# Exploring a minibinder against a cystatin domain-containing protein from Glossina

Target sequence: MLFCKLCVLTILTFASGLEATVDRSGDVTEIENLNEVTKVLENSLSKLAAGEGPKYKLSKLHSAMEGRGVYGKAYYIDADLIDESGKTKICSLSTWSTYDSNEIKITFRCDGEQKLVRKHSL

Starting binder, 68 residues: NKEIVKILGILGFESIKIVYETGSEEIRQILISIFERLLEIAKELDKRGQDMKNAIKVADMIIDMLSN

Predicted structure:
Amino acid sequence: MLFCKLCVLTILTFASGLEATVDRSGDVTEIENLNEVTKVLENSLSKLAAGEGPKYKLSKLHSAMEGRGVYGKAYYIDADLIDESGKTKICSLSTWSTYDSNEIKITFRCDGEQKLVRKHSL
Amino acid sequence: NKEIVKILGILGFESIKIVYETGSEEIRQILISIFERLLEIAKELDKRGQDMKNAIKVADMIIDMLSN
């Protein structure tokens, strides 16, 4: 009897949460206005350049996708970066930021290079 | 296609939630392995002419989020 009532409550809670989750959580969409993500990426690149590296600058941001979950937010970014020697790198970047931490994780996937993972404080 | 990208995103962020709530390294590694297999499938379909470029991007992003 108690277990059945818990199952019904769980089903109703899950159904309501699924609708809310689909509206806010897990929907990964392309970003049309790139201004905010450009600011986020430039801030991250600047912090890495001032710290452990790499020392990259943003040359051009081509496109970005955004996803939001219960615990954090992610971007997937296609961009051209410029290294210290002035060489252009064609890269895809992922960022992951949890709402409960003071830290952002950035993964660099640049053509012809090994994947590079870095973190920086907000 | 948009439906595949949407489903993959929902599954990915639900996987993140499960890992966060359980704190389980074993579950995290299992989910990473699942998304790596999905990534390889998406790449093969893209190679065969089904446009899976956004699905590949989302799978890469989810794997990055799940990884330490």

The site spans the target's β-strands and neighbouring loops. Binder helix 1 lies against target Gly26, Tyr71 and Trp96, while helix 3 crosses the strands from target Met65 and Tyr76 to target Arg109. All structures, and all verdicts on whether binding rises, falls or holds, are computed rather than measured.

Each step makes replacements in the template, the best design so far. Residues belong to the binder unless marked as the target's.

## Step 1

Q: What's the likely effect of Tyr20Gln + Lys57Arg?

A: Likely no real change, so the template stays. In helix 3, Arg57 preserves lysine's packing and its salt bridge to target Asp78. In helix 1, Gln20 still touches target Tyr71 but loses the hydrogen bond to target Asp100, which seems dispensable in this pairing.

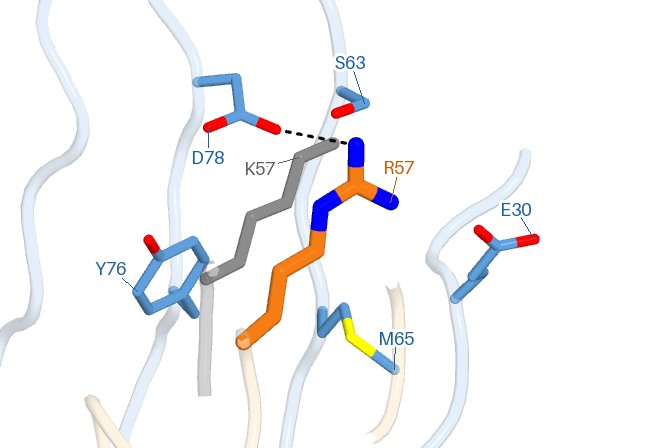
Lys57Arg, with the old side chain gray, the new one orange, and target Met65, Tyr76 and Asp78 blue. Throughout, dashed lines are the polar contacts of just the one model drawn; the text counts only contacts that most of the models share.

## Step 2

Q: Does Asp64Gln enhance binding to the target?

A: No, predicted binding drops sharply. In helix 3, Asp64 forms a salt bridge with target Arg109, hydrogen-bonds to target Ser94 and rests against target Thr107. Glutamine retains only the backbone hydrogen bond to target Lys105, suggesting that this spot needs a short, negatively charged side chain.

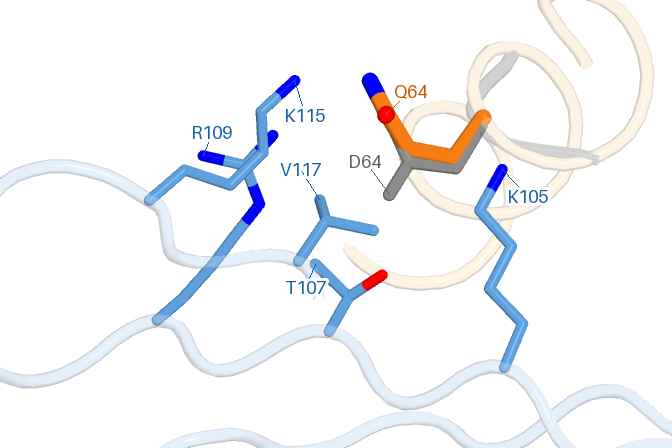
Asp64Gln near target Lys105, Thr107 and Arg109, with the old binder overlaid on the new pose.

## Step 3

Q: True or false: Gly9His strengthens binding.

A: False; modelled binding gets far weaker. Gly9, in helix 1, only grazes target Gly26 and Val28. The variant cannot be placed reliably, perhaps because a ring will not fit where the helix passes so near the target.

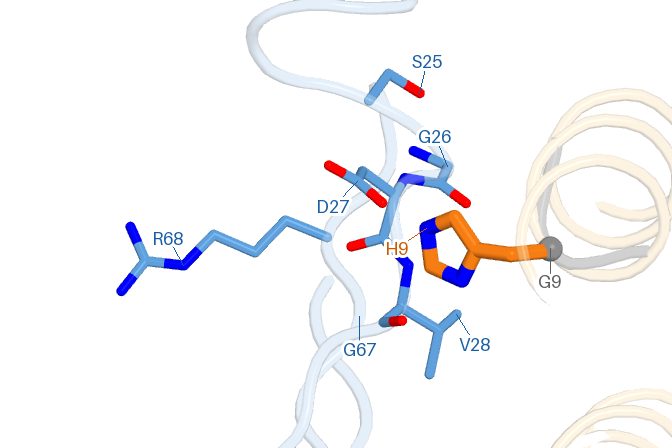
Gly9His overlaid on the template's pose, near target Gly26, Asp27 and Val28.

## Step 4

Q: Does Phe13Leu + Asn54Glu reduce binding?

A: Yes, a large reduction is predicted. Phe13, in helix 1, lies against target Gly26, Gly67, Arg68, Gly69 and Trp96. Leucine loses target Gly67, Gly69 and Trp96, and the binder shifts, breaking the backbone hydrogen bond between Ile10 and target Gly26. In helix 3, Glu54 hardly reaches target Met65, so either replacement could contribute.

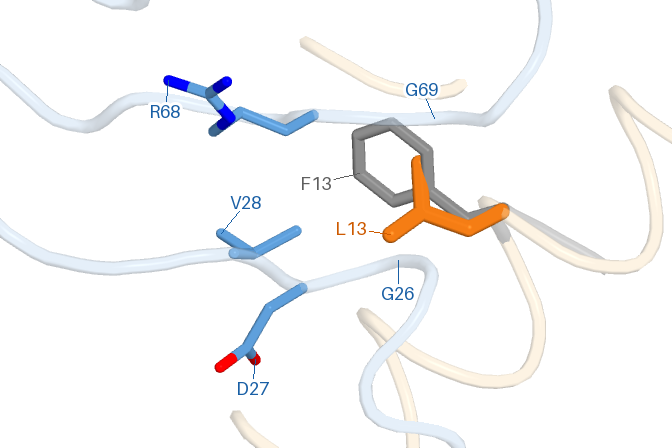
Phe13Leu near target Gly26, Val28 and Arg68, with the old binder overlaid on the new pose.

## Step 5

Q: Glu21Tyr: keep or toss, binding-wise?

A: Either; computed binding is about the same, and the template stays. Glu21, in helix 1, touches and hydrogen-bonds to target Tyr71, whereas tyrosine finds no lasting partner. Those contacts apparently add little.

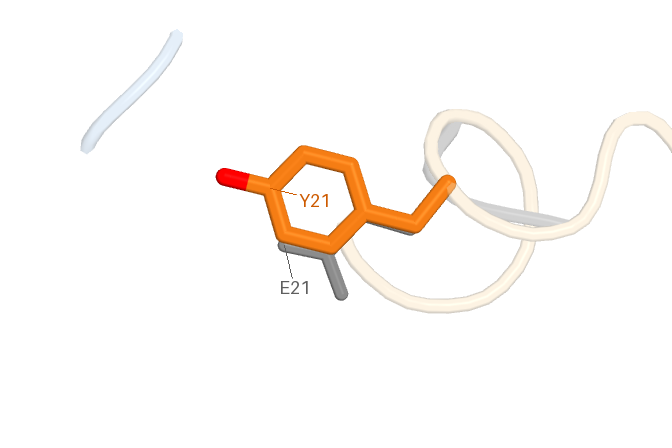
Glu21Tyr, with the old binder overlaid on the new pose and no target residue close enough to draw.

## Step 6

Q: Does binding get worse or better with Ile10Thr + Lys57Trp?

A: Much worse, most likely. Tryptophan spreads across more of the strands but cannot form the salt bridge to target Asp78. The binder shifts, and Thr10 in helix 1 lacks the backbone hydrogen bond to target Gly26. The two effects cannot be separated, but wider packing evidently does not compensate.

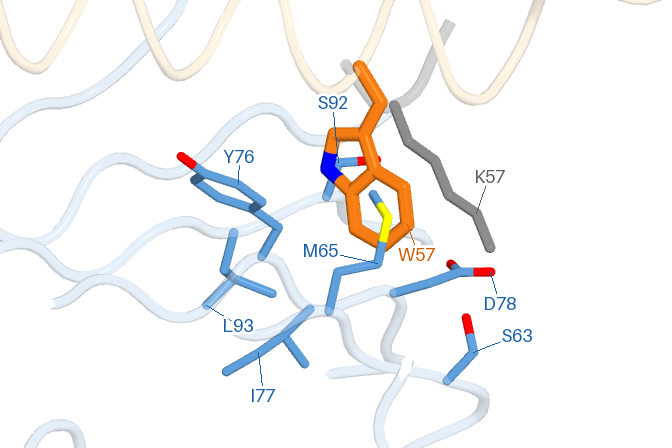
Lys57Trp beside target Met65, Tyr76, Ile77, Asp78 and Ser92.

## Step 7

Q: What's the likely effect of Phe13Asp?

A: Likely a large loss in binding. Aspartate leaves target Trp96 and hydrogen-bonds to target Ser25 and the backbone of target Val70 as the binder moves. Glycines leave the target's backbone exposed here, and a flat aromatic ring probably covers that surface better than a small charged group.

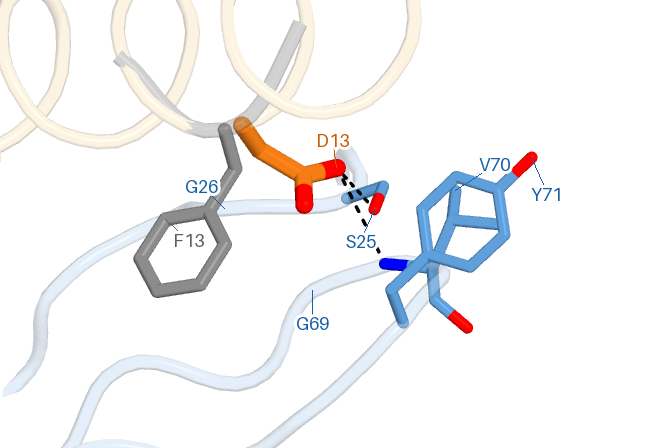
Phe13Asp near target Ser25, Gly69 and Val70, with the old binder overlaid on the new pose.

## Step 8

Q: Does Met61Tyr enhance binding?

A: No, it is expected to reduce binding greatly. Met61, in helix 3, nestles among target Val28, Ala74 and Tyr76. Tyrosine keeps only the last of these and hydrogen-bonds to the backbone of target Ser92 and Leu93, while Lys57 and Val58 lose packing. The rigid ring seems a poor fit for flexible methionine's space.

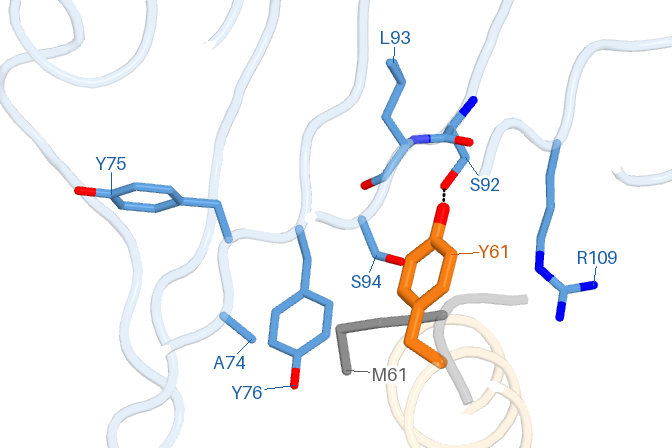
Met61Tyr among target Ala74, Tyr76, Ser92 and Leu93.

## Step 9

Q: True or false: Lys6Leu + Glu21Lys strengthens binding.

A: False; predicted binding gets much weaker. In helix 1, Leu6 settles against target Asp27, which lysine only brushes, and Lys21 loses the hydrogen bond to target Tyr71. Step 5 tolerates losing that bond, so the contacts explain little. Removing a positive charge near target Asp27 or reversing the charge at position 21 might matter.

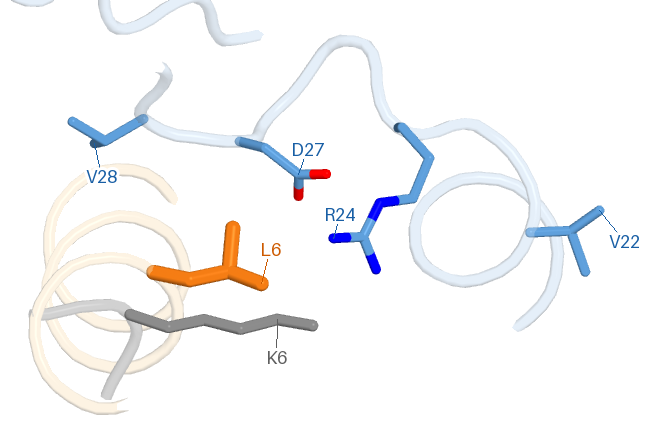
Lys6Leu near target Arg24, Asp27 and Val28.

## Step 10

Q: Does Phe13Asp + Tyr20Lys reduce binding?

A: Yes, modelled binding falls. Asp13 again turns to target Ser25 and Val70, and in the shifted pose Lys20 engages neither target Tyr71 nor target Asp100. Ile16 also leaves target Trp96. The contacts do not show why the loss is milder than with Phe13Asp alone.

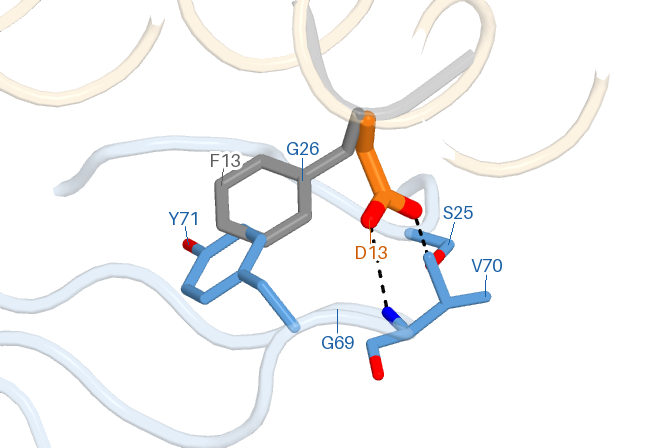
Phe13Asp near target Ser25, Val70 and Tyr71, with the old binder overlaid on the new pose.

## Step 11

Q: Tyr20Arg: keep or toss, binding-wise?

A: Keep; predicted binding improves, and this variant becomes the template. Arginine still lies against target Tyr71 and turns the hydrogen bond with target Asp100 into a salt bridge, while Met61 gains contact with target Tyr75. Combining packing with charge pairing probably explains the gain. Lysine makes no such bridge in step 10, although it is tested only alongside Phe13Asp.

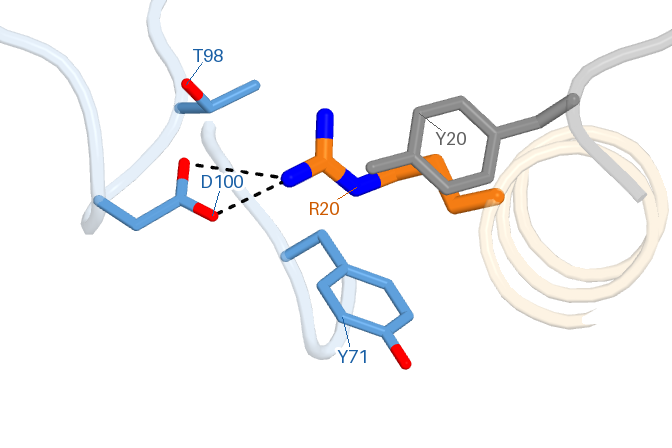
Tyr20Arg beside target Tyr71, Thr98 and Asp100.

## Step 12

Q: Can you tell whether binding gets worse or better with Ile16Val + Asp60Glu?

A: Better, most likely, and both replacements join Arg20 in the template. In helix 1, the smaller Val16 maintains contact with target Trp96. In helix 3, Glu60 stays against target Arg109 and adds a hydrogen bond to target Tyr76, while Met61 loses target Tyr75. Glutamate's longer reach may help, but neither replacement is tested alone.

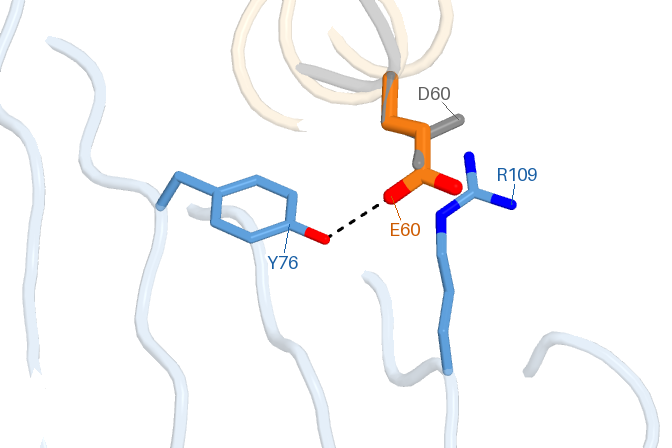
Asp60Glu beside target Tyr76 and Arg109.

## Step 13

Q: What's the likely effect of Ser67Asp?

A: Likely no real change, and the template keeps serine. This loop residue hydrogen-bonds to target Lys105 through its backbone, which either side chain allows. The added negative charge forms no salt bridge.

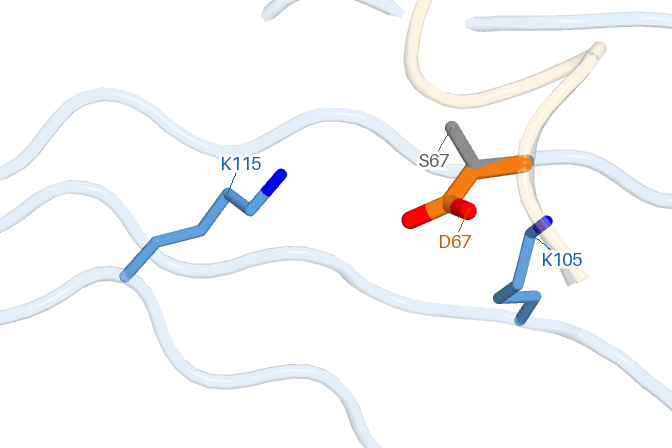
Ser67Asp near target Lys105 and Lys115, with the old binder overlaid on the new pose.

## Step 14

Q: Does Met65Phe in the binder enhance binding?

A: No, computed binding falls steeply. Like methionine, phenylalanine at this helix 3 position touches target Ala74 and Trp96, and it adds target Thr95. However, Met61 loses target Ala74 and Val58 loses target Met65, suggesting that the ring's bulk unseats its neighbours.

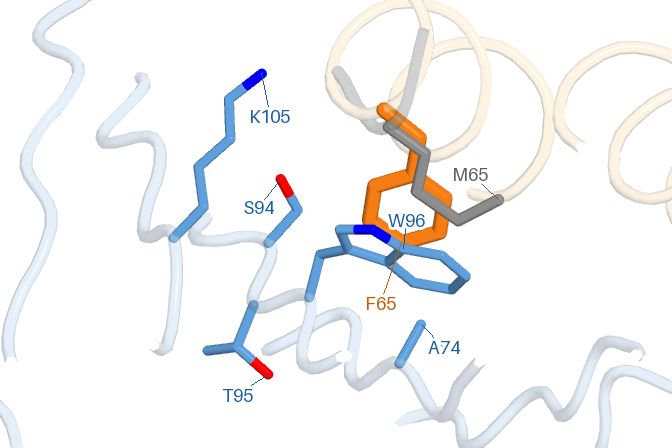
Met65Phe against target Ala74, Thr95 and Trp96.

## Step 15

Q: True or false: Gly9Met + Lys17Asn strengthens binding.

A: False; binding is predicted to weaken. Met9 reaches target Val28, while Asn17, also in helix 1, stays against target Tyr71 and adds a hydrogen bond to the backbone of target Arg24. Yet the binder shifts, and Asn54 and Val58 lose their packing. Crowding at position 9 would agree with step 3, though Asn17 may share responsibility.

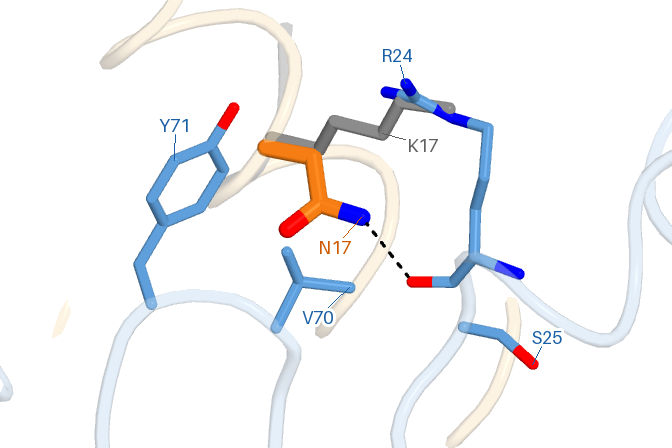
Lys17Asn near target Arg24 and Tyr71, with the old binder overlaid on the new pose.

## Step 16

Q: Does Asn54His + Asp64Tyr reduce binding?

A: Yes, a severe reduction is expected. In the template, Asn54 hydrogen-bonds to target Glu30 and touches target Met65, while Asp64 links target Ser94 and Arg109. The variant has no dependable placement, so its contacts are unknown. Step 2 makes losing Asp64 a plausible cause, without clearing His54.

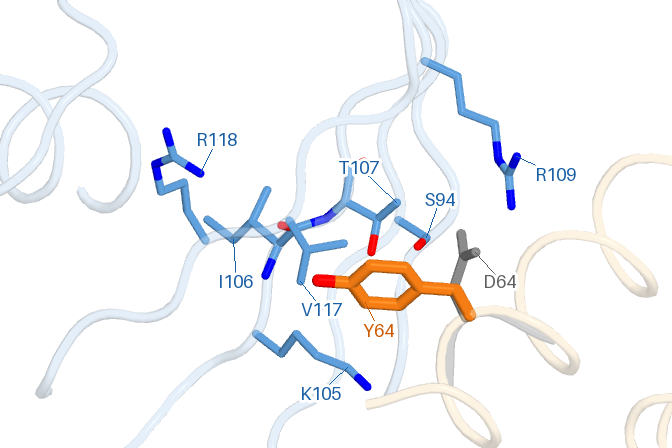
Asp64Tyr overlaid on the template's pose, near target Ser94, Thr107 and Arg109.

## What this target wants

The best design carries Ile16Val + Tyr20Arg + Asp60Glu and is predicted to bind far better than the starting binder, with a confidently modelled interface.

Final sequence: NKEIVKILGILGFESVKIVRETGSEEIRQILISIFERLLEIAKELDKRGQDMKNAIKVAEMIIDMLSN

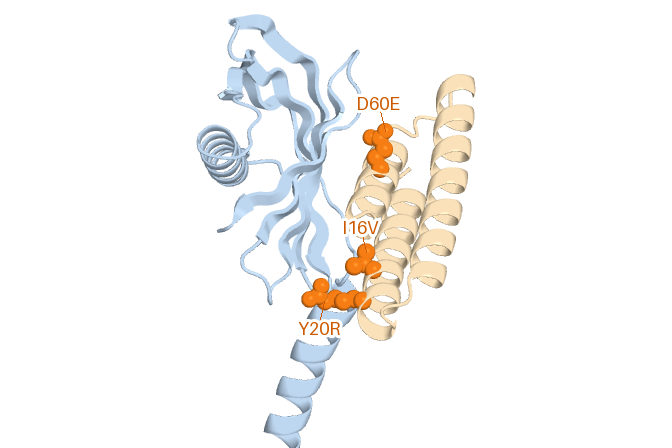
The final complex, with the target pale blue, the binder pale orange and the side chains that differ from the start as orange spheres.

On helix 1, the predictions favor aromatic Phe13 over the glycine-rich surface beside target Trp96, and long, positive Arg20 spanning target Tyr71 and Asp100. They also favor leaving Gly9 small and, less certainly, preserving the backbone hydrogen bond from Ile10 to target Gly26.

On helix 3, they favor flexible methionines at 61 and 65 around target Ala74, and short, acidic Asp64 at target Ser94 and Arg109. Glu60, which reaches target Tyr76, is favored together with Val16. Either lysine or arginine at 57 appears to suit target Asp78, while Glu21Tyr and Ser67Asp make little difference.

The predictions discourage bulk at 9, aromatic rings at 61 or 65, and giving up Phe13 or Asp64. Several variants gain local contacts yet fare worse as their neighbours lose packing, so a new contact looks most useful when the rest of the interface stays seated.